Nanobody variants against a Nitrospirota HesA/MoeB/ThiF family protein

The target is a HesA/MoeB/ThiF family protein from Nitrospirota, possibly a single domain of it.

Target sequence: MMLQGFTMEHQQKLKASTALIAGVGGLGGTAALYLAMAGIGKMVFIHSGDLTLSNMNRQILMKHGWIGKSRVIQAKKTITEINPDVDVEIIDERFTEQNVGRFLDGTDIVLSARPNFHERRLLNRACVDNKVPMVEAAMNGMEGYLFNIVPGMTPCLNCVFPDDNPEWEELGFAVLGAVSGTLGCMMSIEAIKLLTGYGKPLRSEMLVFNTMNMDFRKLKTLKDAQCKVCGR

Starting nanobody, numbered sequentially along the chain: QVQLVETGGGLVQPGGSLRLSCTASGFTLGNFRTTWYRQAPGKQRELVAVIRPVRNTTNYTDSVRGRFTISRDNTKNMVYLQMNSLKPEDTAVYYCNVATINSWGQGTQVTVSS

This is the structural model for those sequences.
Amino acid sequence: MMLQGFTMEHQQKLKASTALIAGVGGLGGTAALYLAMAGIGKMVFIHSGDLTLSNMNRQILMKHGWIGKSRVIQAKKTITEINPDVDVEIIDERFTEQNVGRFLDGTDIVLSARPNFHERRLLNRACVDNKVPMVEAAMNGMEGYLFNIVPGMTPCLNCVFPDDNPEWEELGFAVLGAVSGTLGCMMSIEAIKLLTGYGKPLRSEMLVFNTMNMDFRKLKTLKDAQCKVCGR
Amino acid sequence: QVQLVETGGGLVQPGGSLRLSCTASGFTLGNFRTTWYRQAPGKQRELVAVIRPVRNTTNYTDSVRGRFTISRDNTKNMVYLQMNSLKPEDTAVYYCNVATINSWGQGTQVTVSS
């Protein structure tokens, strides 16, 4: 299908937008690539640490010559080579309760791509408190999920996955890079829809999928009026 | 039912000022990034100004920077566009928009003419 209905107004909105990419790994790196190709105005990459050999199976922005060097610096270089008009800011830090709120200044959307729920819950709280939409996606093996958190409209991460389940299973690192790439592409699509108004983003719906058998389903999500994060 | 309504348009002389208002019903406008657009006769709709919920950060197209100010009043559930030093080139229908819920107002006409 041709991209009918995507107007100059949509393009202008995207150019005026800033996305915070929380993790430039398999999910966030793929999403960042396609946001850059679509002409987003600015991205902020937050990812701590240096590139390792084990990252190379899924982290599409990384190049072999940078093993042992900063991931966010390499990611910025790759994106700038693809689209020099995108403003890329890098932050080589881990999320903490103390820093997450200030990273949202000037941010229109967050792409949640950290490998653990602790950081995802910090992002969720900060996004809800600051009224910043968040695209939440995660995978384990051949399975994954995707939904949007639009503060004031949709359930938040804590509504969908209550924090009273301590050490809710870690999201795995043993991944097929194509699955993380698929999910990263879908994250970029949801971000574009939310930023521009093109199409219908997921609202109070979660896409769940299993690529082993290509089963994709949408489930309704329910807001908890007493939620410790997005409740009053 | 969500709705946006623009008001405050009118006829004004070059160099004059107008204040446009965008009122929301059915949702809290302060929770969303709000954008003003304008459309001159025979031209495409163009982005004018943006205001974000996070710390009310703003952005403007170059042709209005320094002359127009977008602001919000959450107690009244409103977003404003203060337009100063108006020029004939500012003549257009002005629309407010919230992209995350795909909501547009009906527009308000601004005419800058002697």

All structures here are computed, and the effect of each mutation is judged from a prediction of the complex, not from measurement.

The first variant, with isoleucine in place of Arg52 in CDR2, scores far below the starting design. The arginine rests against the target's Gly106 and Asp108 and forms a salt bridge with the aspartate. With isoleucine, the nanobody can no longer be placed reliably. A short hydrocarbon side chain cannot pair with a carboxylate, so the lost charge pair is a likely cause.

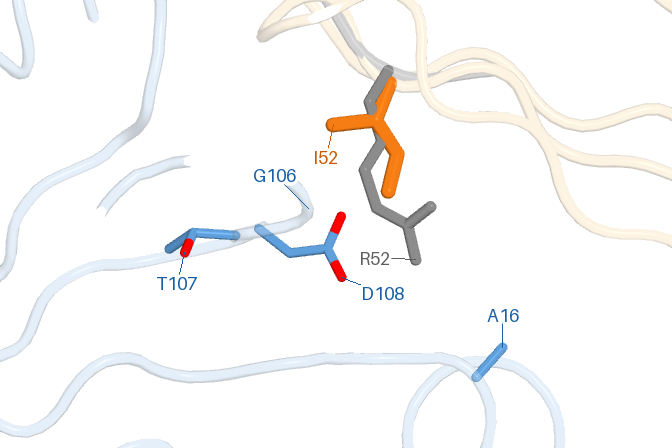
Isoleucine in place of Arg52, overlaid on the earlier pose near target Gly106 and Asp108, with the old side chain gray, the new one orange and target residues blue. Here and below, any dashes link polar atoms that lie close in one sampled model; the text follows the consensus of the predictions, so the two can differ.

Arginine in place of Phe32 in CDR1 is expected to reduce affinity sharply. The phenylalanine lies against the target's Met153, a good match of aromatic ring and greasy side chain. The variant yields no trustworthy complex, which suggests that this nonpolar contact is a poor home for a charge.

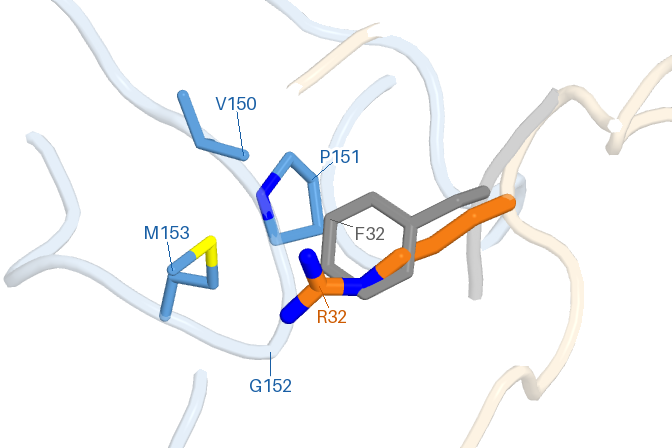
Arginine in place of Phe32, overlaid on the earlier pose near target Val150 and Met153.

Tyrosine in place of Arg33 in CDR1, together with tryptophan in place of Pro53 in CDR2, comes out far behind in the prediction. Arg33 forms a salt bridge with the target's Asp108 and hydrogen bonds to Ser17 and the Leu195 backbone, while lying near the like charge of Lys13. Pro53 touches the target's Lys131. The variant's position on the target is uncertain. Two large rings may crowd the interface, but neither can be blamed individually.

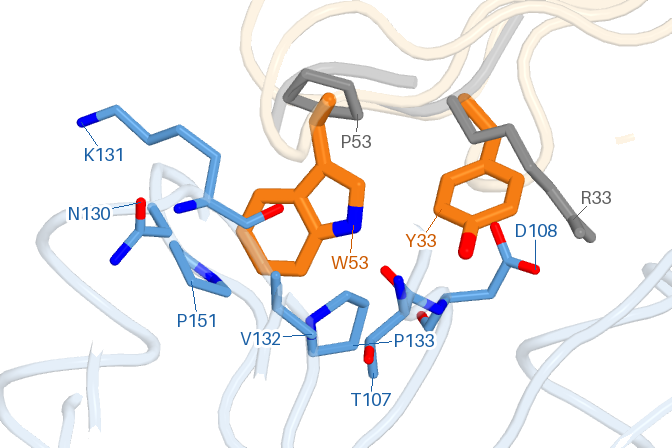
Tyrosine in place of Arg33 and tryptophan in place of Pro53, overlaid on the earlier pose near target Asp108 and Lys131.

Glutamine in place of Ala99 in CDR3 is expected to hurt badly. The alanine's methyl group meets Thr196 in a target helix, and with glutamine no dependable binding arrangement emerges. There may be too little room here for a longer, polar side chain.

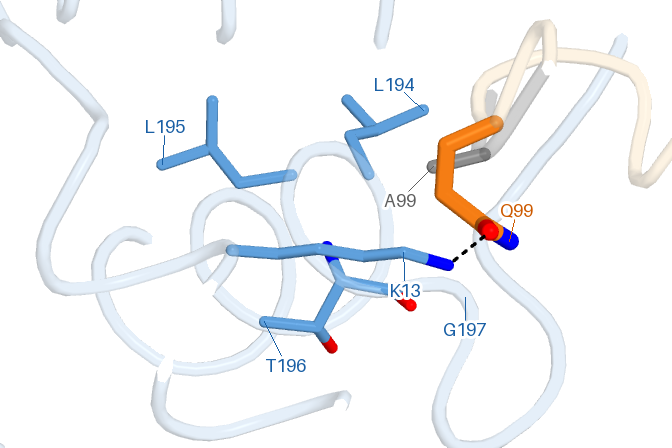
Glutamine in place of Ala99, near target Leu195 and Thr196.

Aspartate in place of Asn31 in CDR1 outperforms the starting design in silico. The asparagine already touches Lys131 in a target loop. Aspartate, nearly the same shape, keeps that contact and adds a salt bridge, the probable source of the gain. Nearby, the nanobody's Val54 shifts from target Val132 to Lys131, and its Arg55 loses a salt bridge with Asp105. This variant becomes the best design so far.

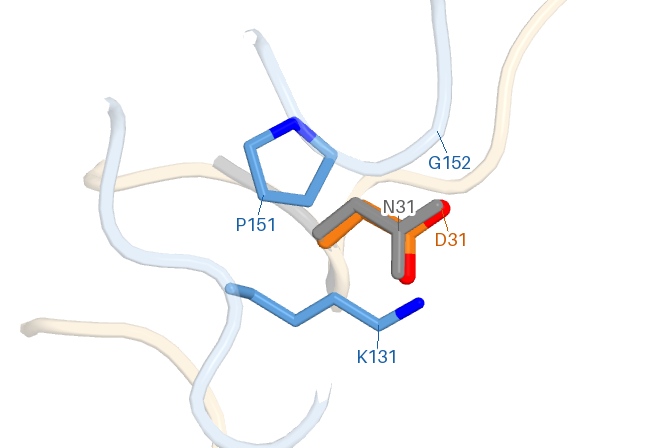
Aspartate in place of Asn31, near target Lys131.

With leucine in place of both Asp31 and Arg33, the next variant scores below the best design so far. The leucines still touch the target's Lys131 and Asp108, respectively, but the salt bridges and Arg33's hydrogen bonds are gone. The nanobody's Phe32 also slips off Met153, and its Tyr37 and Arg52 lose contact with Lys13 and a hydrogen bond to Gly106, respectively. Giving up the charge pair at position 31 plausibly contributes, though the two mutations cannot be separated.

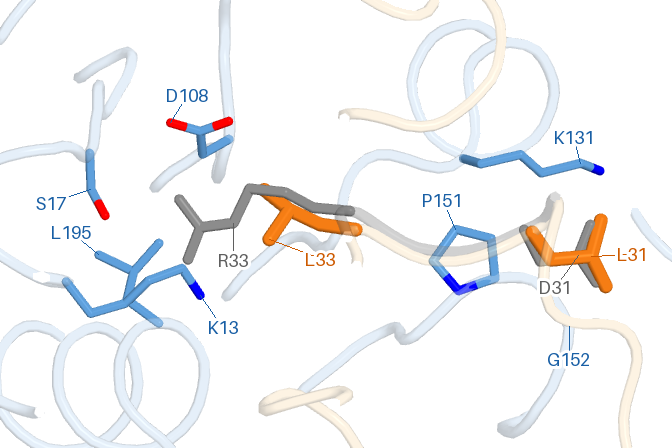
Leucine in place of Asp31 and of Arg33, near target Lys131, Asp108 and Lys13.

Lysine in place of Arg33, combined with isoleucine in place of Asn97 in CDR3, underperforms in silico. Lysine preserves the salt bridge with the target's Asp108 but not the arginine's hydrogen bonds. Isoleucine gives up the asparagine's hydrogen bond to target Lys13 and only grazes that residue and Glu9. Either mutation could be responsible, and keeping the Asp108 charge pair is not enough to offset the cost.

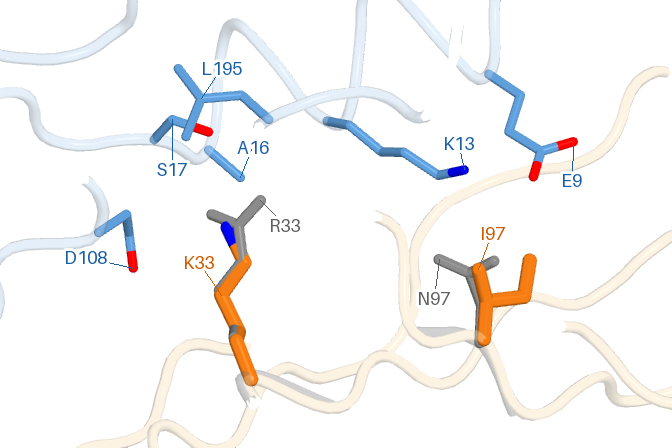
Lysine in place of Arg33 and isoleucine in place of Asn97, near target Glu9, Lys13 and Asp108.

In CDR2, valine in place of Arg55 plus serine in place of Thr57 is expected to reduce affinity. In the best design so far, Arg55 lies along the target's Asp105 and hydrogen bonds to Asn130. Valine is too short and nonpolar to do the same, and just brushes Asp105. Serine, like threonine, has only a faint contact with target Asp105 and Gly106. The visible loss is at position 55, but that does not clear the serine.

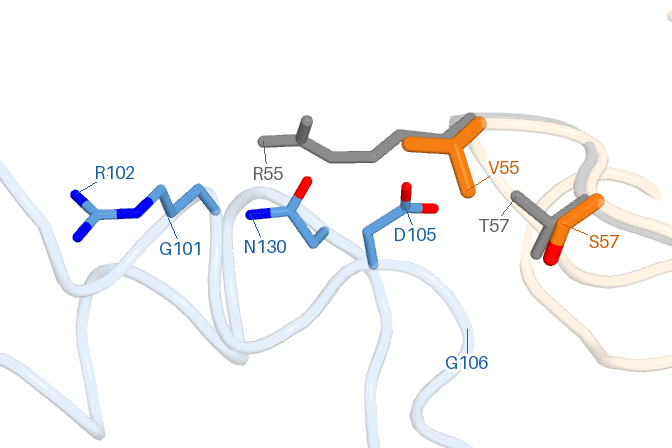
Valine in place of Arg55 and serine in place of Thr57, near target Asp105, Gly106 and Asn130.

Serine in place of Thr57 on its own also comes out behind in the prediction, so the previous result cannot be pinned on the valine. Serine retains only a glancing contact with target Gly106. The nanobody's Val54 leaves Lys131, and its Arg55 trades the Asn130 hydrogen bond for a salt bridge with Asp105. Threonine's methyl group may help set the shape of CDR2 even while contributing little directly.

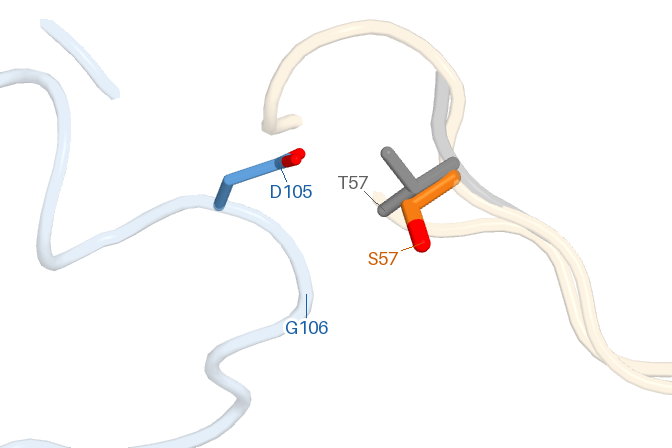
Serine in place of Thr57, near target Asp105 and Gly106.

A variant with isoleucine in place of Val54 and asparagine in place of Thr57 scores below the best design so far. Valine touches the target's Asn130 and Lys131, whereas isoleucine touches Leu104 and Asn130. Asn57 remains as peripheral as the threonine, and the nanobody's Arg55 again loses its hydrogen bond to Asn130. The loop appears sensitive to modest changes, although the share of each mutation is unknown.

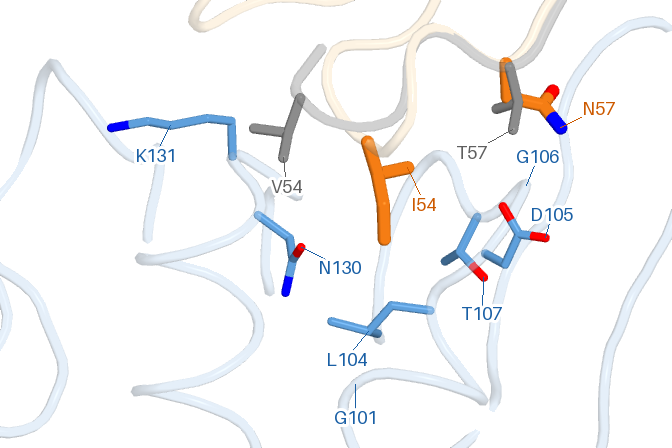
Isoleucine in place of Val54 and asparagine in place of Thr57, near target Leu104, Asp105, Asn130 and Lys131.

Lysine in place of Thr100 in CDR3 underperforms by a wide margin in silico. The threonine sits against the target's Val150, and its backbone hydrogen bonds to Arg203. With lysine, the prediction does not settle on a credible complex. A long, positive side chain probably suits neither the nonpolar valine nor the nearby arginine.

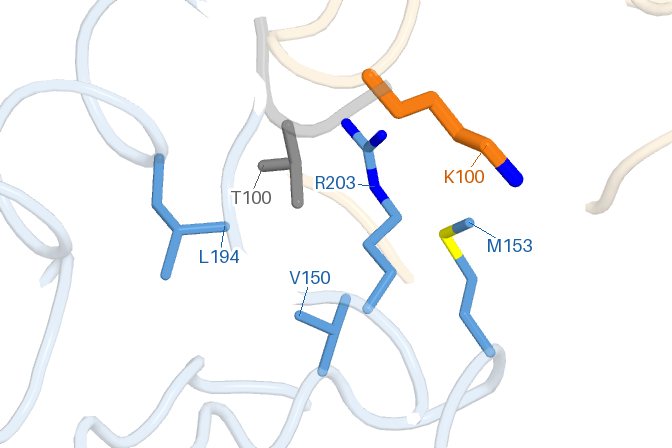
Lysine in place of Thr100, overlaid on the earlier pose near target Val150 and Arg203.

Proline in place of Arg55, along with glycine in place of Asn56, is expected to hurt considerably. Proline loses the hydrogen bond to the target's Asn130 and hardly reaches Asp105, while the nanobody's Val54 drops its Lys131 contact. Position 56 has no persistent target contact in either form. A rigid residue beside a very flexible one may reshape CDR2, compounding the loss of the arginine.

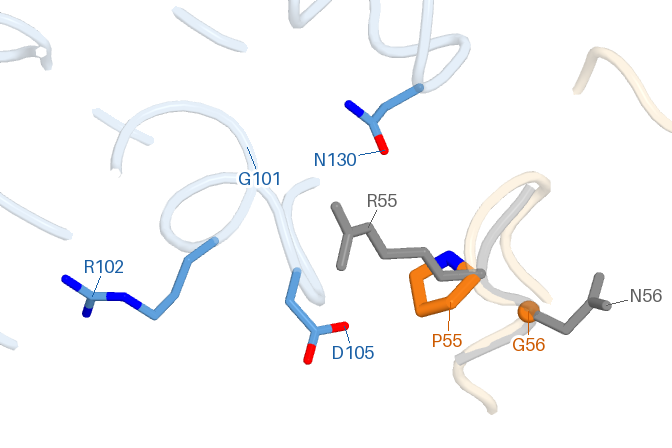
Proline in place of Arg55 and glycine in place of Asn56, near target Asp105 and Asn130.

Tyrosine in place of Asp31 scores far below the best design so far. The ring touches the target's Lys131 and extends to Pro151 and Gly152, but the salt bridge disappears. The nanobody's Val54 returns from Lys131 to Val132, and its Arg55 pairs with Asp105 again. Charge seems to count for more here than contact area, and the ring's bulk may add to the penalty.

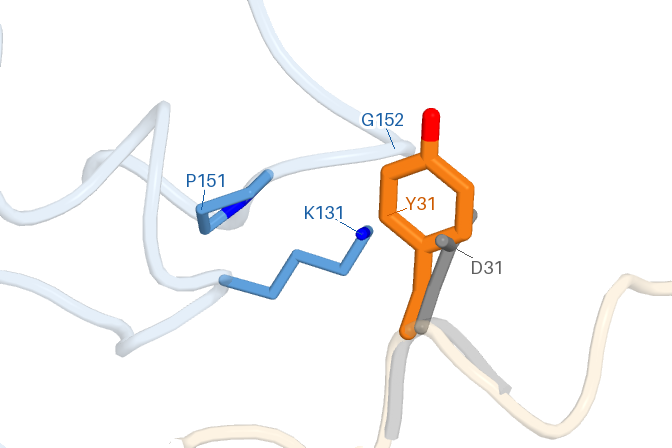
Tyrosine in place of Asp31, near target Lys131, Pro151 and Gly152.

Glycine in place of Arg33, with serine in place of Thr35 just after it, comes out ahead in the prediction. Glycine keeps none of the arginine's contacts, and serine only skims the target's Lys13, which threonine rested against. The nanobody's Tyr37 and Asn97 lose their Lys13 contacts, and Tyr37 also loses a hydrogen bond to the Glu9 backbone. In exchange, its Val50 meets Lys13, Asn59 hydrogen bonds to the Ala16 backbone, and Thr100 reaches Leu194.

Arg33 is therefore dispensable despite its many interactions. Relief of its repulsion with Lys13 cannot be the whole explanation, since the tyrosine and leucine variants also remove that charge. The smaller side chains may let the surfaces settle together differently. Both mutations are carried forward with Asp31, and the credit belongs to the pair.

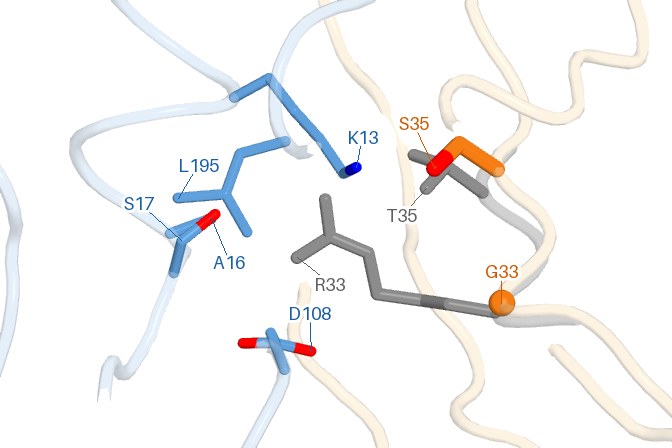
Glycine in place of Arg33 and serine in place of Thr35, near target Lys13, Ser17 and Asp108.

On this new background, tyrosine in place of Arg55 is expected to reduce affinity. Like arginine, it touches the target's Asp105 and hydrogen bonds to Asn130. It also adds contact with Leu104 and Asn130 and a hydrogen bond to the Gly101 backbone, so the contacts do not explain the drop. A positive charge near Asp105 may be useful even without a steady salt bridge.

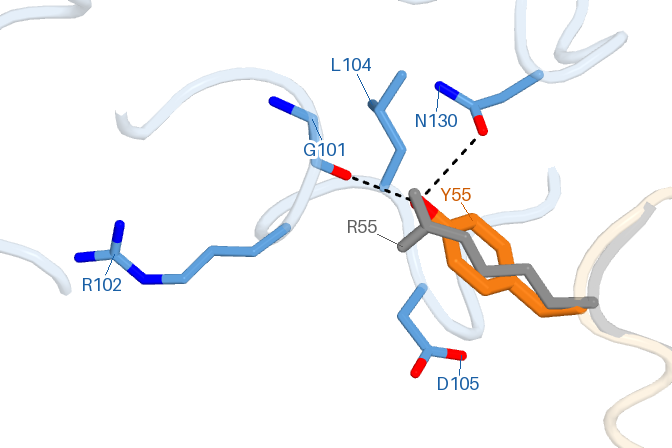
Tyrosine in place of Arg55, near target Gly101, Leu104, Asp105 and Asn130.

Phenylalanine in place of Asn59 in CDR2 scores above the best design so far and is kept. The hydrogen bond to the backbone of the target's Ala16 gives way to a ring lying against that same helical residue. Covering this small nonpolar patch is apparently worth more than a hydrogen bond that must compete with water.

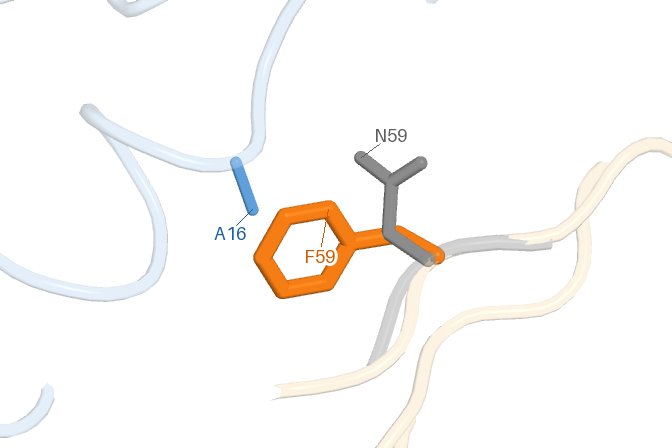
Phenylalanine in place of Asn59, near target Ala16.

That variant is the best overall. It carries Asp31, Gly33, Ser35 and Phe59, has a confidently predicted interface, and scores far above the starting design.

Final nanobody: QVQLVETGGGLVQPGGSLRLSCTASGFTLGDFGTSWYRQAPGKQRELVAVIRPVRNTTFYTDSVRGRFTISRDNTKNMVYLQMNSLKPEDTAVYYCNVATINSWGQGTQVTVSS

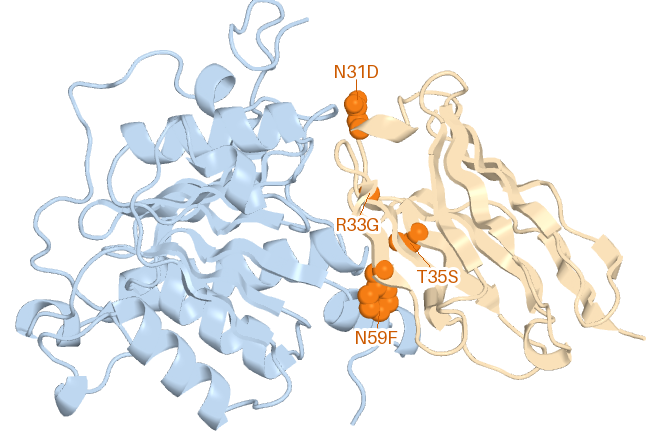
The whole final complex, with the target pale blue, the nanobody pale orange and side chains that differ from the start as orange spheres.

Against this target, the predictions favor a small acidic residue at nanobody position 31 for Lys131, arginine at 52 for Asp108, and arginine at 55 beside Asp105 and Asn130. They favor aromatic rings at 32 against Met153 and at 59 against Ala16, and small residues together at 33 and 35 near Lys13. Compact Ala99 and Thr100 suit the surface around target Leu194, Thr196 and Arg203, and Val54 and Thr57 are best left in CDR2. The framework also contributes in the model, though these contacts were not mutated: Tyr37, Gln44, Arg45, Leu47 and Trp104 meet the target helix from Met8 to Lys13, with Arg45 paired to Glu9.

The predictions disfavor positive charge at 32 or 100, a longer polar side chain at 99, isoleucine at 52, and the proline-glycine pair at 55 and 56. They also disfavor tyrosine at 31 or 55, where touching more of the target does not make up for the charged residue it replaces.